Student: What surface of the target does this nanobody cover?

Tutor: A largely hydrophobic stretch of strands and neighbouring loops on a cupin domain-containing protein from Phenylobacterium sp. All structures here are computed, and every verdict on binding is a prediction from a modelled interface, not a measurement.

Student: Here is the target: MMQDDDRTVGRLVAAQDARWTALEPGVEYVLLKADATGFTTLTRFAAGATGGWHTHPGGEELFVVSGEAKMGGHVLRAGDYVETPPDGRHRVEALAETLLFVRLPQLPIYDVVAAKVQIGDET

And the starting nanobody: QVQLQESGGGLVQAGDSLRLSCTTSGSLSSNYIMGWFRQAPGEEREFGASILNEEFIYYADSVKGRFTISRDNAKNTVYLQMNSLKAEDTAVYYCAAGPVFLYDRVDGYKYWGQGTQVTVSS

Modelled complex:
């Protein structure tokens, strides 16, 4: 019933309405929430995709919804939970197509070096 | 297919104010952050300001307190209000859009306008 739905669910982002935003080659995200408490995303990696090196001021929580990835020498699989400390430098390397649920209190800080590397040389 | 178009540049005197506008054509997700960058002659393009929403607004130190970025989603327009302009603010100003996590990085922005010249005479 319409009135009961308004009080049962505060905010719904339906999966079929999700709009994926490219972040890096083979890496996309959906911004589920961005407010004073921080950011919540779904982040997906194509098989073999590697995210850029970065740190997380304020830390990061992530949950592996599906797939398989490496981070900090650990292999992560569906059902795994990871909490990264503030300022720990890491990246995700997807072994298979991987979907992560991610909660951040602050935006990550990516390495500047990634901007310098170009494939196929620039003249 | 997204296009960005800046307007509002011109020649002004030091101490004057100027308001830049950036309009978008095409569908741009509200998940994109909008930014203003600038490039002085002989220099690299540098971050000025960016806005996702009223909770997430960022400024470079060189313009903080003098420039104000704002966004009117109904008009698909982002504004940069520039007050107390200085000769060193002389540059081509570019509007850009990209993923929120790379908000202050030139290499993080995917869509760029063609730029509008701002010249501040001392």
């Amino acid at each position: 019933m319409m009135q009961d739905d308004d009080r049962t669910v505060g905010r719904l982002v339906a999966a079929q309405d999700a709009r994926w935003t490219a972040l890096e080659p083979g890496v996309e995200y959906v911004l589920l929430k961005a407010d004073a408490t921080g950011f919540t995303t779904l982040t997906r990696f194509a098989a073999g995709a590697t995210g850029g090196w970065h740190t997380h001021p304020g830390g990061e929580e992530l949950f592996v919804v599906s797939g398989e990835a490496k981070m900090g020498g650990h292999v992560l699989r569906a059902g795994d939970y990871v909490e990264t400390p503030p300022d720990g430098r890491h990246r995700v390397e997807a072994l298979a197509e991987t979907l992560l649920f991610v909660r951040l209190p602050q935006l990550p800080i990516y390495d500047v070096v990634a901007a310098k590397v170009q494939i196929g040389d620039e003249t | 297919q997204v296009q960005l178009q800046e307007s509002g540049g011109g020649l002004v005197q030091a101490g004057d104010s100027l308001r830049l506008s950036c309009t978008t054509s095409g569908s741009l997700s509200s998940n994109y952050i909008m930014g203003w960058f600038r490039q002085a002659p002989g220099e690299e393009r540098e971050f000025g300001a960016s806005i996702l929403n009223e909770e997430f607004i960022y400024y470079a130190d060189s313009v903080k307190g003098r420039f104000t970025i704002s966004r009117d989603n109904a008009k698909n327009t982002v504004y940069l209000q520039m007050n107390s302009l200085k000769a060193e603010d002389t540059a081509v100003y570019y509007c850009a859009a990209g993923p929120v996590f790379l908000y202050d990085r030139v290499d993080g922005y995917k869509y760029w306008g063609q730029g509008t010249q701002v010249t501040v005479s001392s």

Numbering is sequential along each chain, with no antibody scheme. What does N53F + P99Y do?

Tutor: It gives a poorer predicted binder, with no reliable placement on the target. Originally, the binder's Asn53 in CDR2 grazes target Ala34, and its Pro99 in CDR3 rests against target Leu23 and Tyr29. Two bulky rings may crowd the interface, but neither swap can be blamed alone.

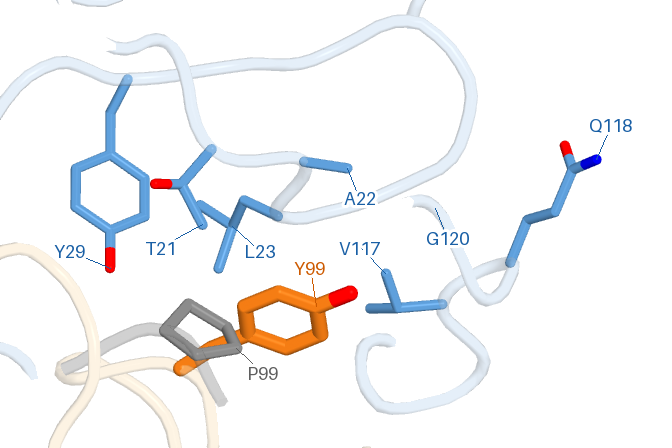
P99Y near target Leu23 and Tyr29, with the old side chain gray, the new one orange and target residues blue. Only one of the repeated predictions is pictured each time, with dashes for its possible hydrogen bonds; the text goes by what most predictions agree on, which may be fewer bonds.

Student: And L52I, in CDR2?

Tutor: It is predicted to be tolerated, with no real gain. The branched isomer trades target Leu31 for Phe39, while other contacts come and go, so the changes may cancel. The starting design remains the current lead.

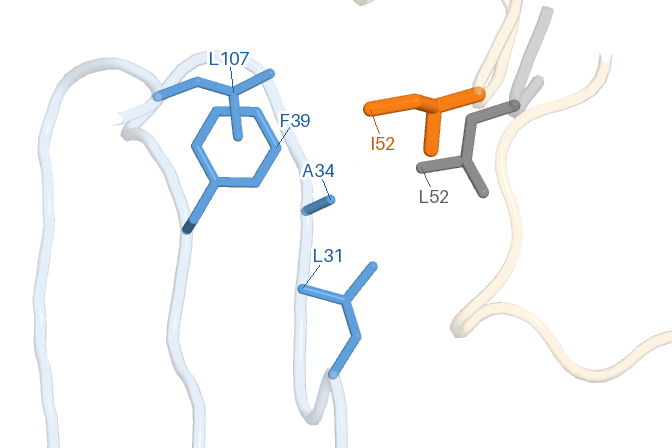
L52I with target Leu31, Ala34 and Phe39.

Student: What about V100S, in CDR3?

Tutor: It is predicted to diminish binding, and the model finds no convincing pose. Valine lies against target Tyr29 and Leu107 and makes a backbone hydrogen bond to Tyr29. Serine keeps that backbone, so the lost hydrophobic surface is the likelier cause.

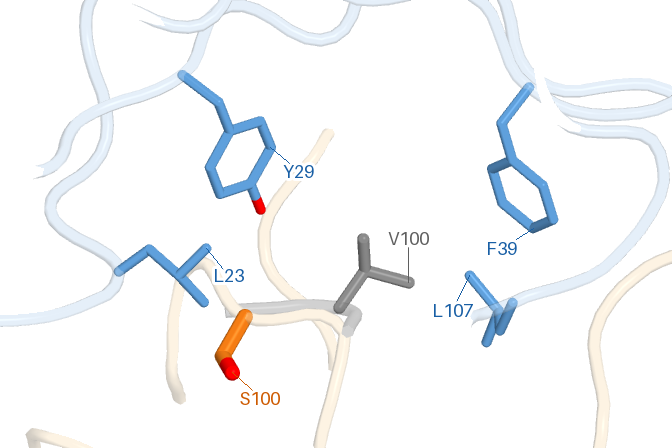
V100S laid onto the earlier design's pose, with target Tyr29 and Leu107.

Student: How does R105H fare in the same loop?

Tutor: It is about level by the score, and is not kept. Arginine hydrogen-bonds to the backbone of target Tyr110 and touches Val112, whereas histidine only brushes Tyr110 and Asp111. Those arginine contacts appear dispensable here.

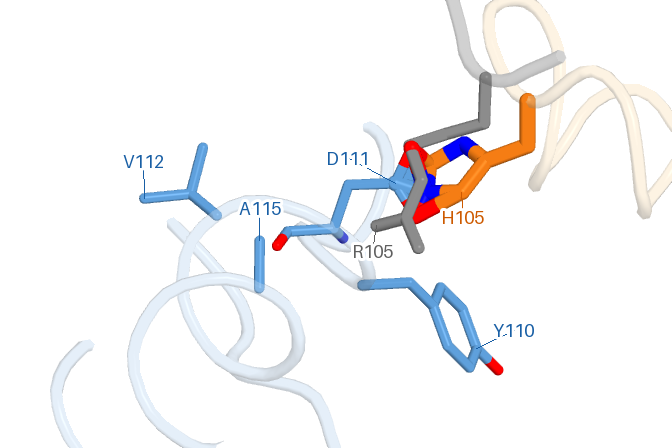
R105H beside target Tyr110, Asp111 and Val112.

Student: What happens with F56N, in CDR2?

Tutor: That variant is a better predicted binder and becomes the current lead. Phenylalanine touches target Ala34, Asp35 and Phe39, and asparagine keeps the Phe39 contact. Later models show it hydrogen-bonding to the Asp35 backbone, so a small amide may suit this polar loop edge better than a ring.

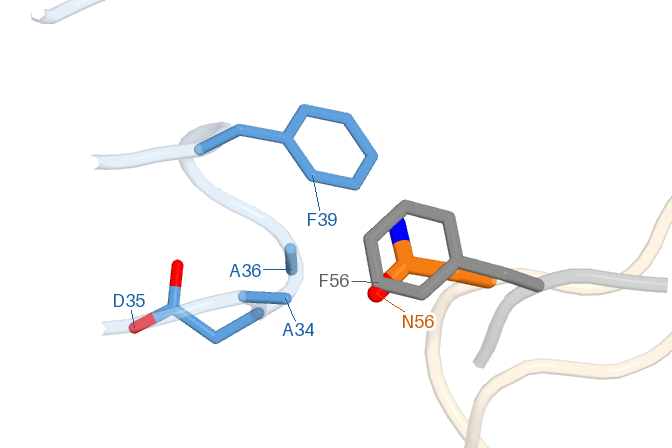
F56N with target Ala34, Asp35 and Phe39.

Student: And Y32L + K110D?

Tutor: The pair is predicted to boost binding, and both swaps join the current lead. In CDR1, leucine loosens the contact that Tyr32 makes with target Thr21. In CDR3, Lys110 has no lasting partner, while aspartate forms a salt bridge with target Lys116. Complementary charge is a plausible reason, though neither swap is tested alone.

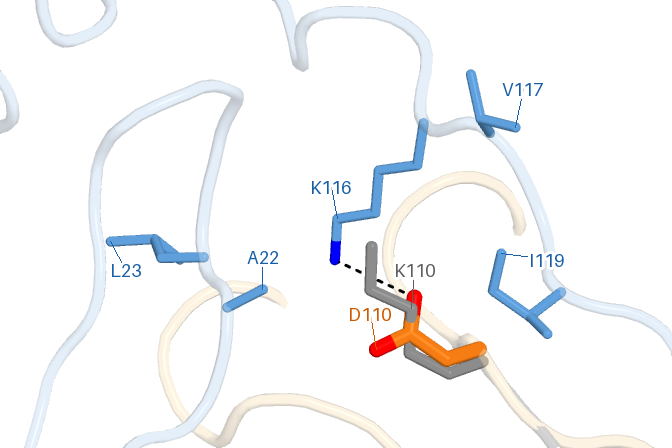
K110D near target Lys116, Val117 and Ile119.

Student: What does N53V do?

Tutor: It is predicted to be very damaging. In the current lead, the binder's Asn53 hydrogen-bonds to the backbone of target Ala34. Valine's side chain cannot do that and hardly reaches Ala34, which suggests that the amide matters.

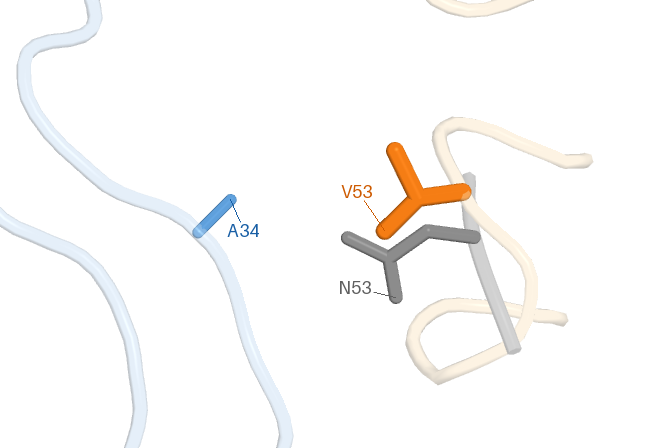
N53V next to target Ala34.

Student: How about N31L, in CDR1?

Tutor: It is far inferior by the score. Asparagine hydrogen-bonds to target Thr21 and the backbones of Arg19, Tyr29 and Leu31. Leucine, similar in size but nonpolar, keeps only a contact with target Leu31. The pose shifts and CDR3 contacts rearrange, so that network probably holds the nanobody in register.

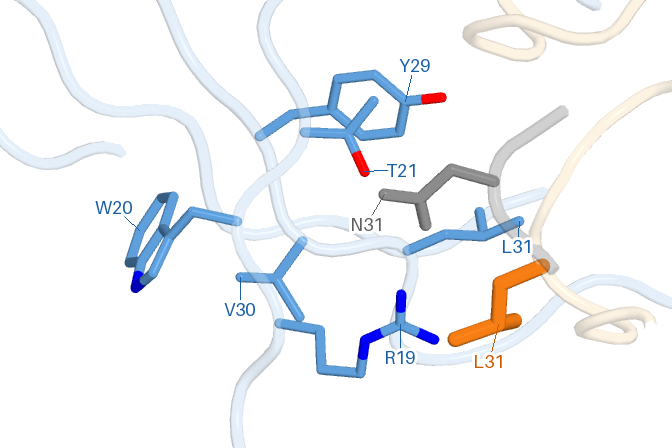
N31L among target Arg19, Thr21, Tyr29 and Leu31.

Student: And P99Y + F101V, both in CDR3?

Tutor: This is a much poorer predicted binder, without a dependable pose. Besides replacing the proline, it removes a ring that touches target Leu23, Tyr29, Thr41, Leu107 and Pro108. Crowding at one position or a cavity at the other could be responsible.

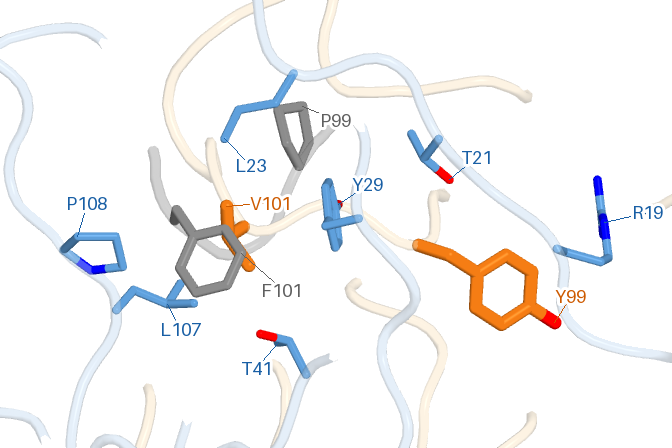
F101V and P99Y with target Leu23, Tyr29, Leu107 and Pro108.

Student: What comes of L102Y, also in CDR3?

Tutor: It is predicted to be highly advantageous and is carried into the current lead. Tyrosine keeps leucine's contacts with target Leu23 and Tyr110 and also reaches Val113. The broader ring probably covers more hydrophobic surface, outweighing contacts lost elsewhere with target Leu31 and Thr41.

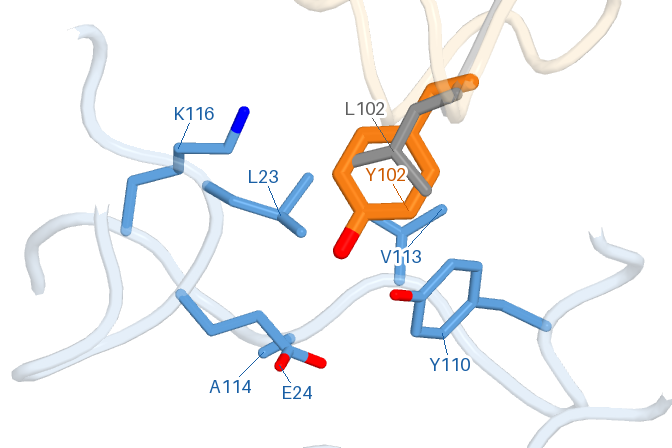
L102Y with target Leu23, Tyr110 and Val113.

Student: What about F101L + D107P?

Tutor: Together they are predicted to diminish binding sharply. Leucine retains target Leu23 and Pro108 but loses phenylalanine's contacts with Tyr29, Leu107 and Tyr110. Further along CDR3, the binder's Asp107 touches target Val113, while proline meets Val117 instead. This variant cannot separate the two effects.

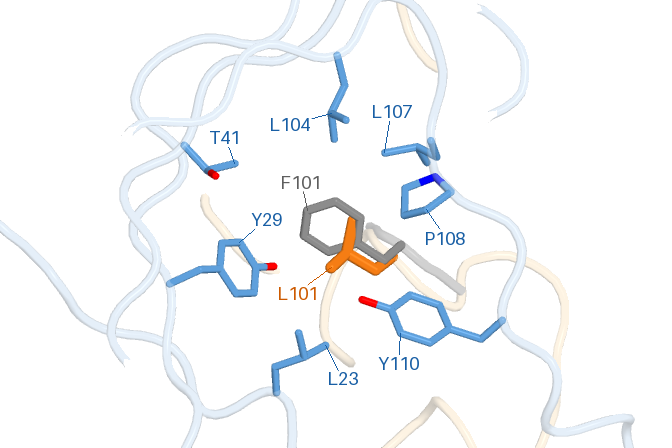
F101L with target Leu23, Tyr29, Leu107, Pro108 and Tyr110.

Student: And P99V?

Tutor: It is a far poorer predicted binder. Valine keeps target Tyr29 but loses Leu23, and the binder's Tyr102 and Arg105 let go of target Val113. Proline's rigid ring may shape CDR3 for its neighbours, which would also fit both P99Y variants.

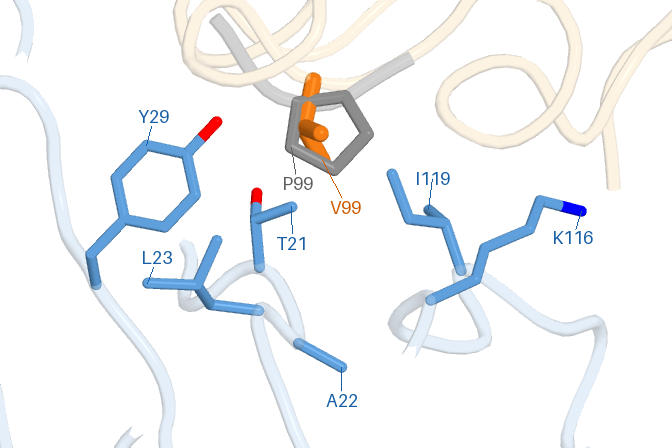
P99V near target Leu23 and Tyr29.

Student: How does F101L do alone?

Tutor: It is greatly inferior by the score, so this swap is harmful even without D107P. Target Tyr29, Leu107 and Tyr110 again lose contact with it, and new hydrogen bonds elsewhere, to target Glu24 and Ala36, do not compensate. Leucine seems too small to span the patch.

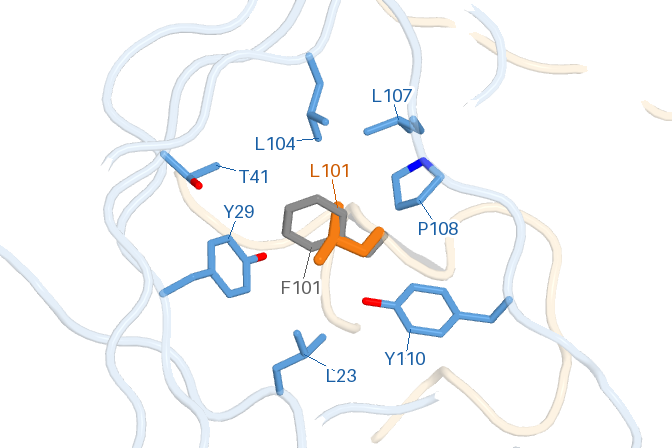
F101L alone, with target Leu23, Tyr29, Leu107 and Tyr110.

Student: What does G108H do in CDR3?

Tutor: It is predicted to be severely damaging. Glycine only skims target Val113 and Lys116, and histidine only skims Leu23, so direct contacts explain little. The binder's Tyr102 gains target Glu24 but loses Val113, hinting that the loop needs glycine's small size or flexibility.

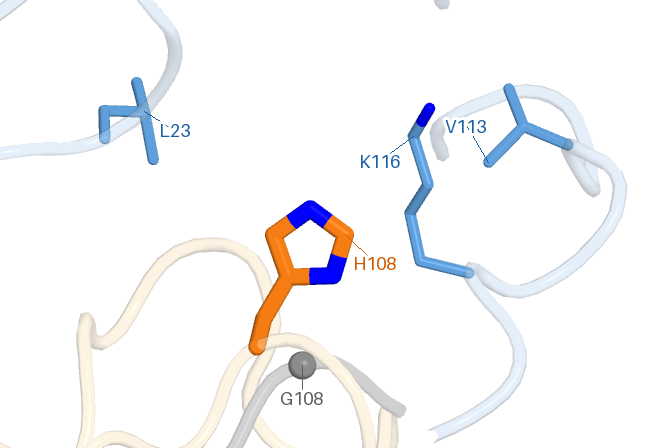
G108H near target Leu23, Val113 and Lys116.

Student: And E55G + N56E, in CDR2?

Tutor: They make a much poorer predicted binder. Glycine gives up Glu55's contacts with target Asp35 and Ala36. Glu56 hydrogen-bonds to the target's Ala36 backbone instead of Asp35's and leaves Phe39, while the binder's Asn53 loses its bond to Ala34. A looser loop or repulsion from Asp35 could contribute, but neither swap is isolated.

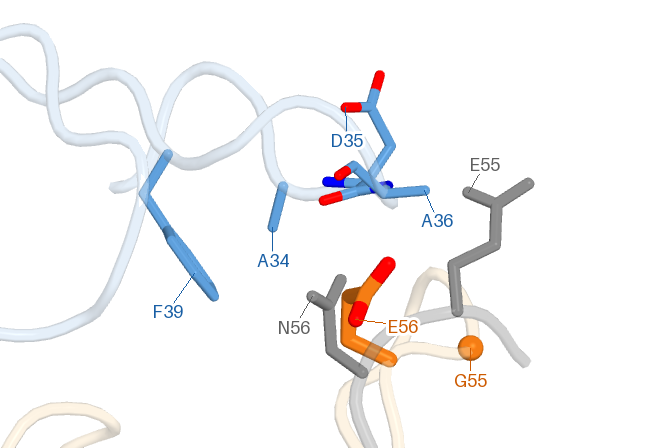
N56E and E55G with target Ala34, Asp35, Ala36 and Phe39.

Student: How about Y58R, nearby?

Tutor: It is inferior by the score. Tyrosine sits against target Leu107, while arginine makes only glancing contact with Leu107 and Phe39. A flexible, charged side chain probably covers this greasy spot less well.

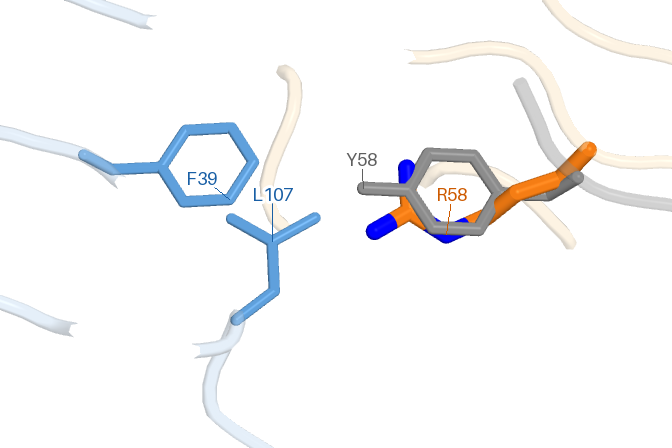
Y58R beside target Phe39 and Leu107.

Student: And Y102Q?

Tutor: It is predicted to diminish binding greatly. Glutamine keeps target Tyr110 but loses Leu23 and Val113, and the binder's Asn31 sheds contacts too. Taken with the leucine comparison, this suggests that the position rewards broad hydrophobic coverage.

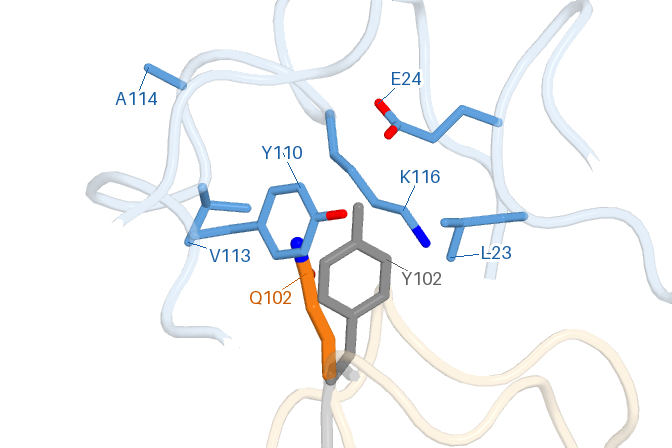
Y102Q with target Leu23, Tyr110 and Val113.

Student: Which design comes out best overall?

Tutor: The one carrying Y32L + F56N + L102Y + K110D, a far better predicted binder than the start, with a confidently modelled interface: QVQLQESGGGLVQAGDSLRLSCTTSGSLSSNLIMGWFRQAPGEEREFGASILNEENIYYADSVKGRFTISRDNAKNTVYLQMNSLKAEDTAVYYCAAGPVFYYDRVDGYDYWGQGTQVTVSS

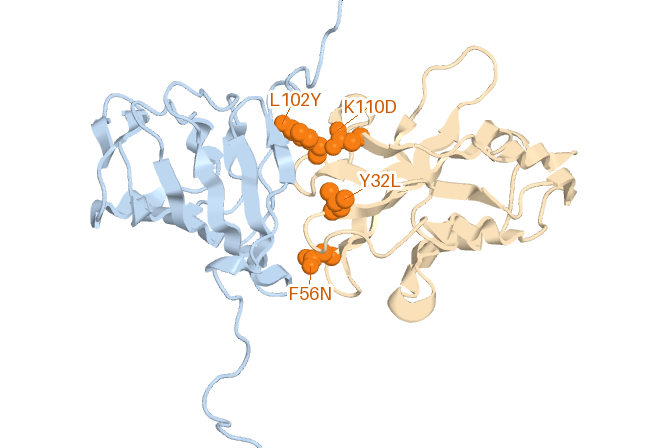
The final complex, with the target pale blue, the binder pale orange and side chains that differ from the start as orange spheres.

Student: So what does this target want from a binder?

Tutor: The predictions favor a hydrophobic CDR3 centre over target Leu23, Tyr29, Leu107, Tyr110 and Val113. On the binder, that means rigid Pro99, nonpolar Val100 and aromatic Phe101 and Tyr102, supported by Gly108 and by CDR2's Tyr58.

Around that centre, they favor small amides that hydrogen-bond to the target's backbone: Asn31 along the Tyr29 strand, and Asn53 and Asn56 at Ala34 and Asp35. An acid at binder position 110, facing target Lys116, may help, and positions 52 and 105 accept the swaps tried.

They argue against shrinking the central rings, replacing Pro99, adding bulk at Gly108, putting polar side chains on the hydrophobic patch, or exchanging the anchoring asparagines for nonpolar residues.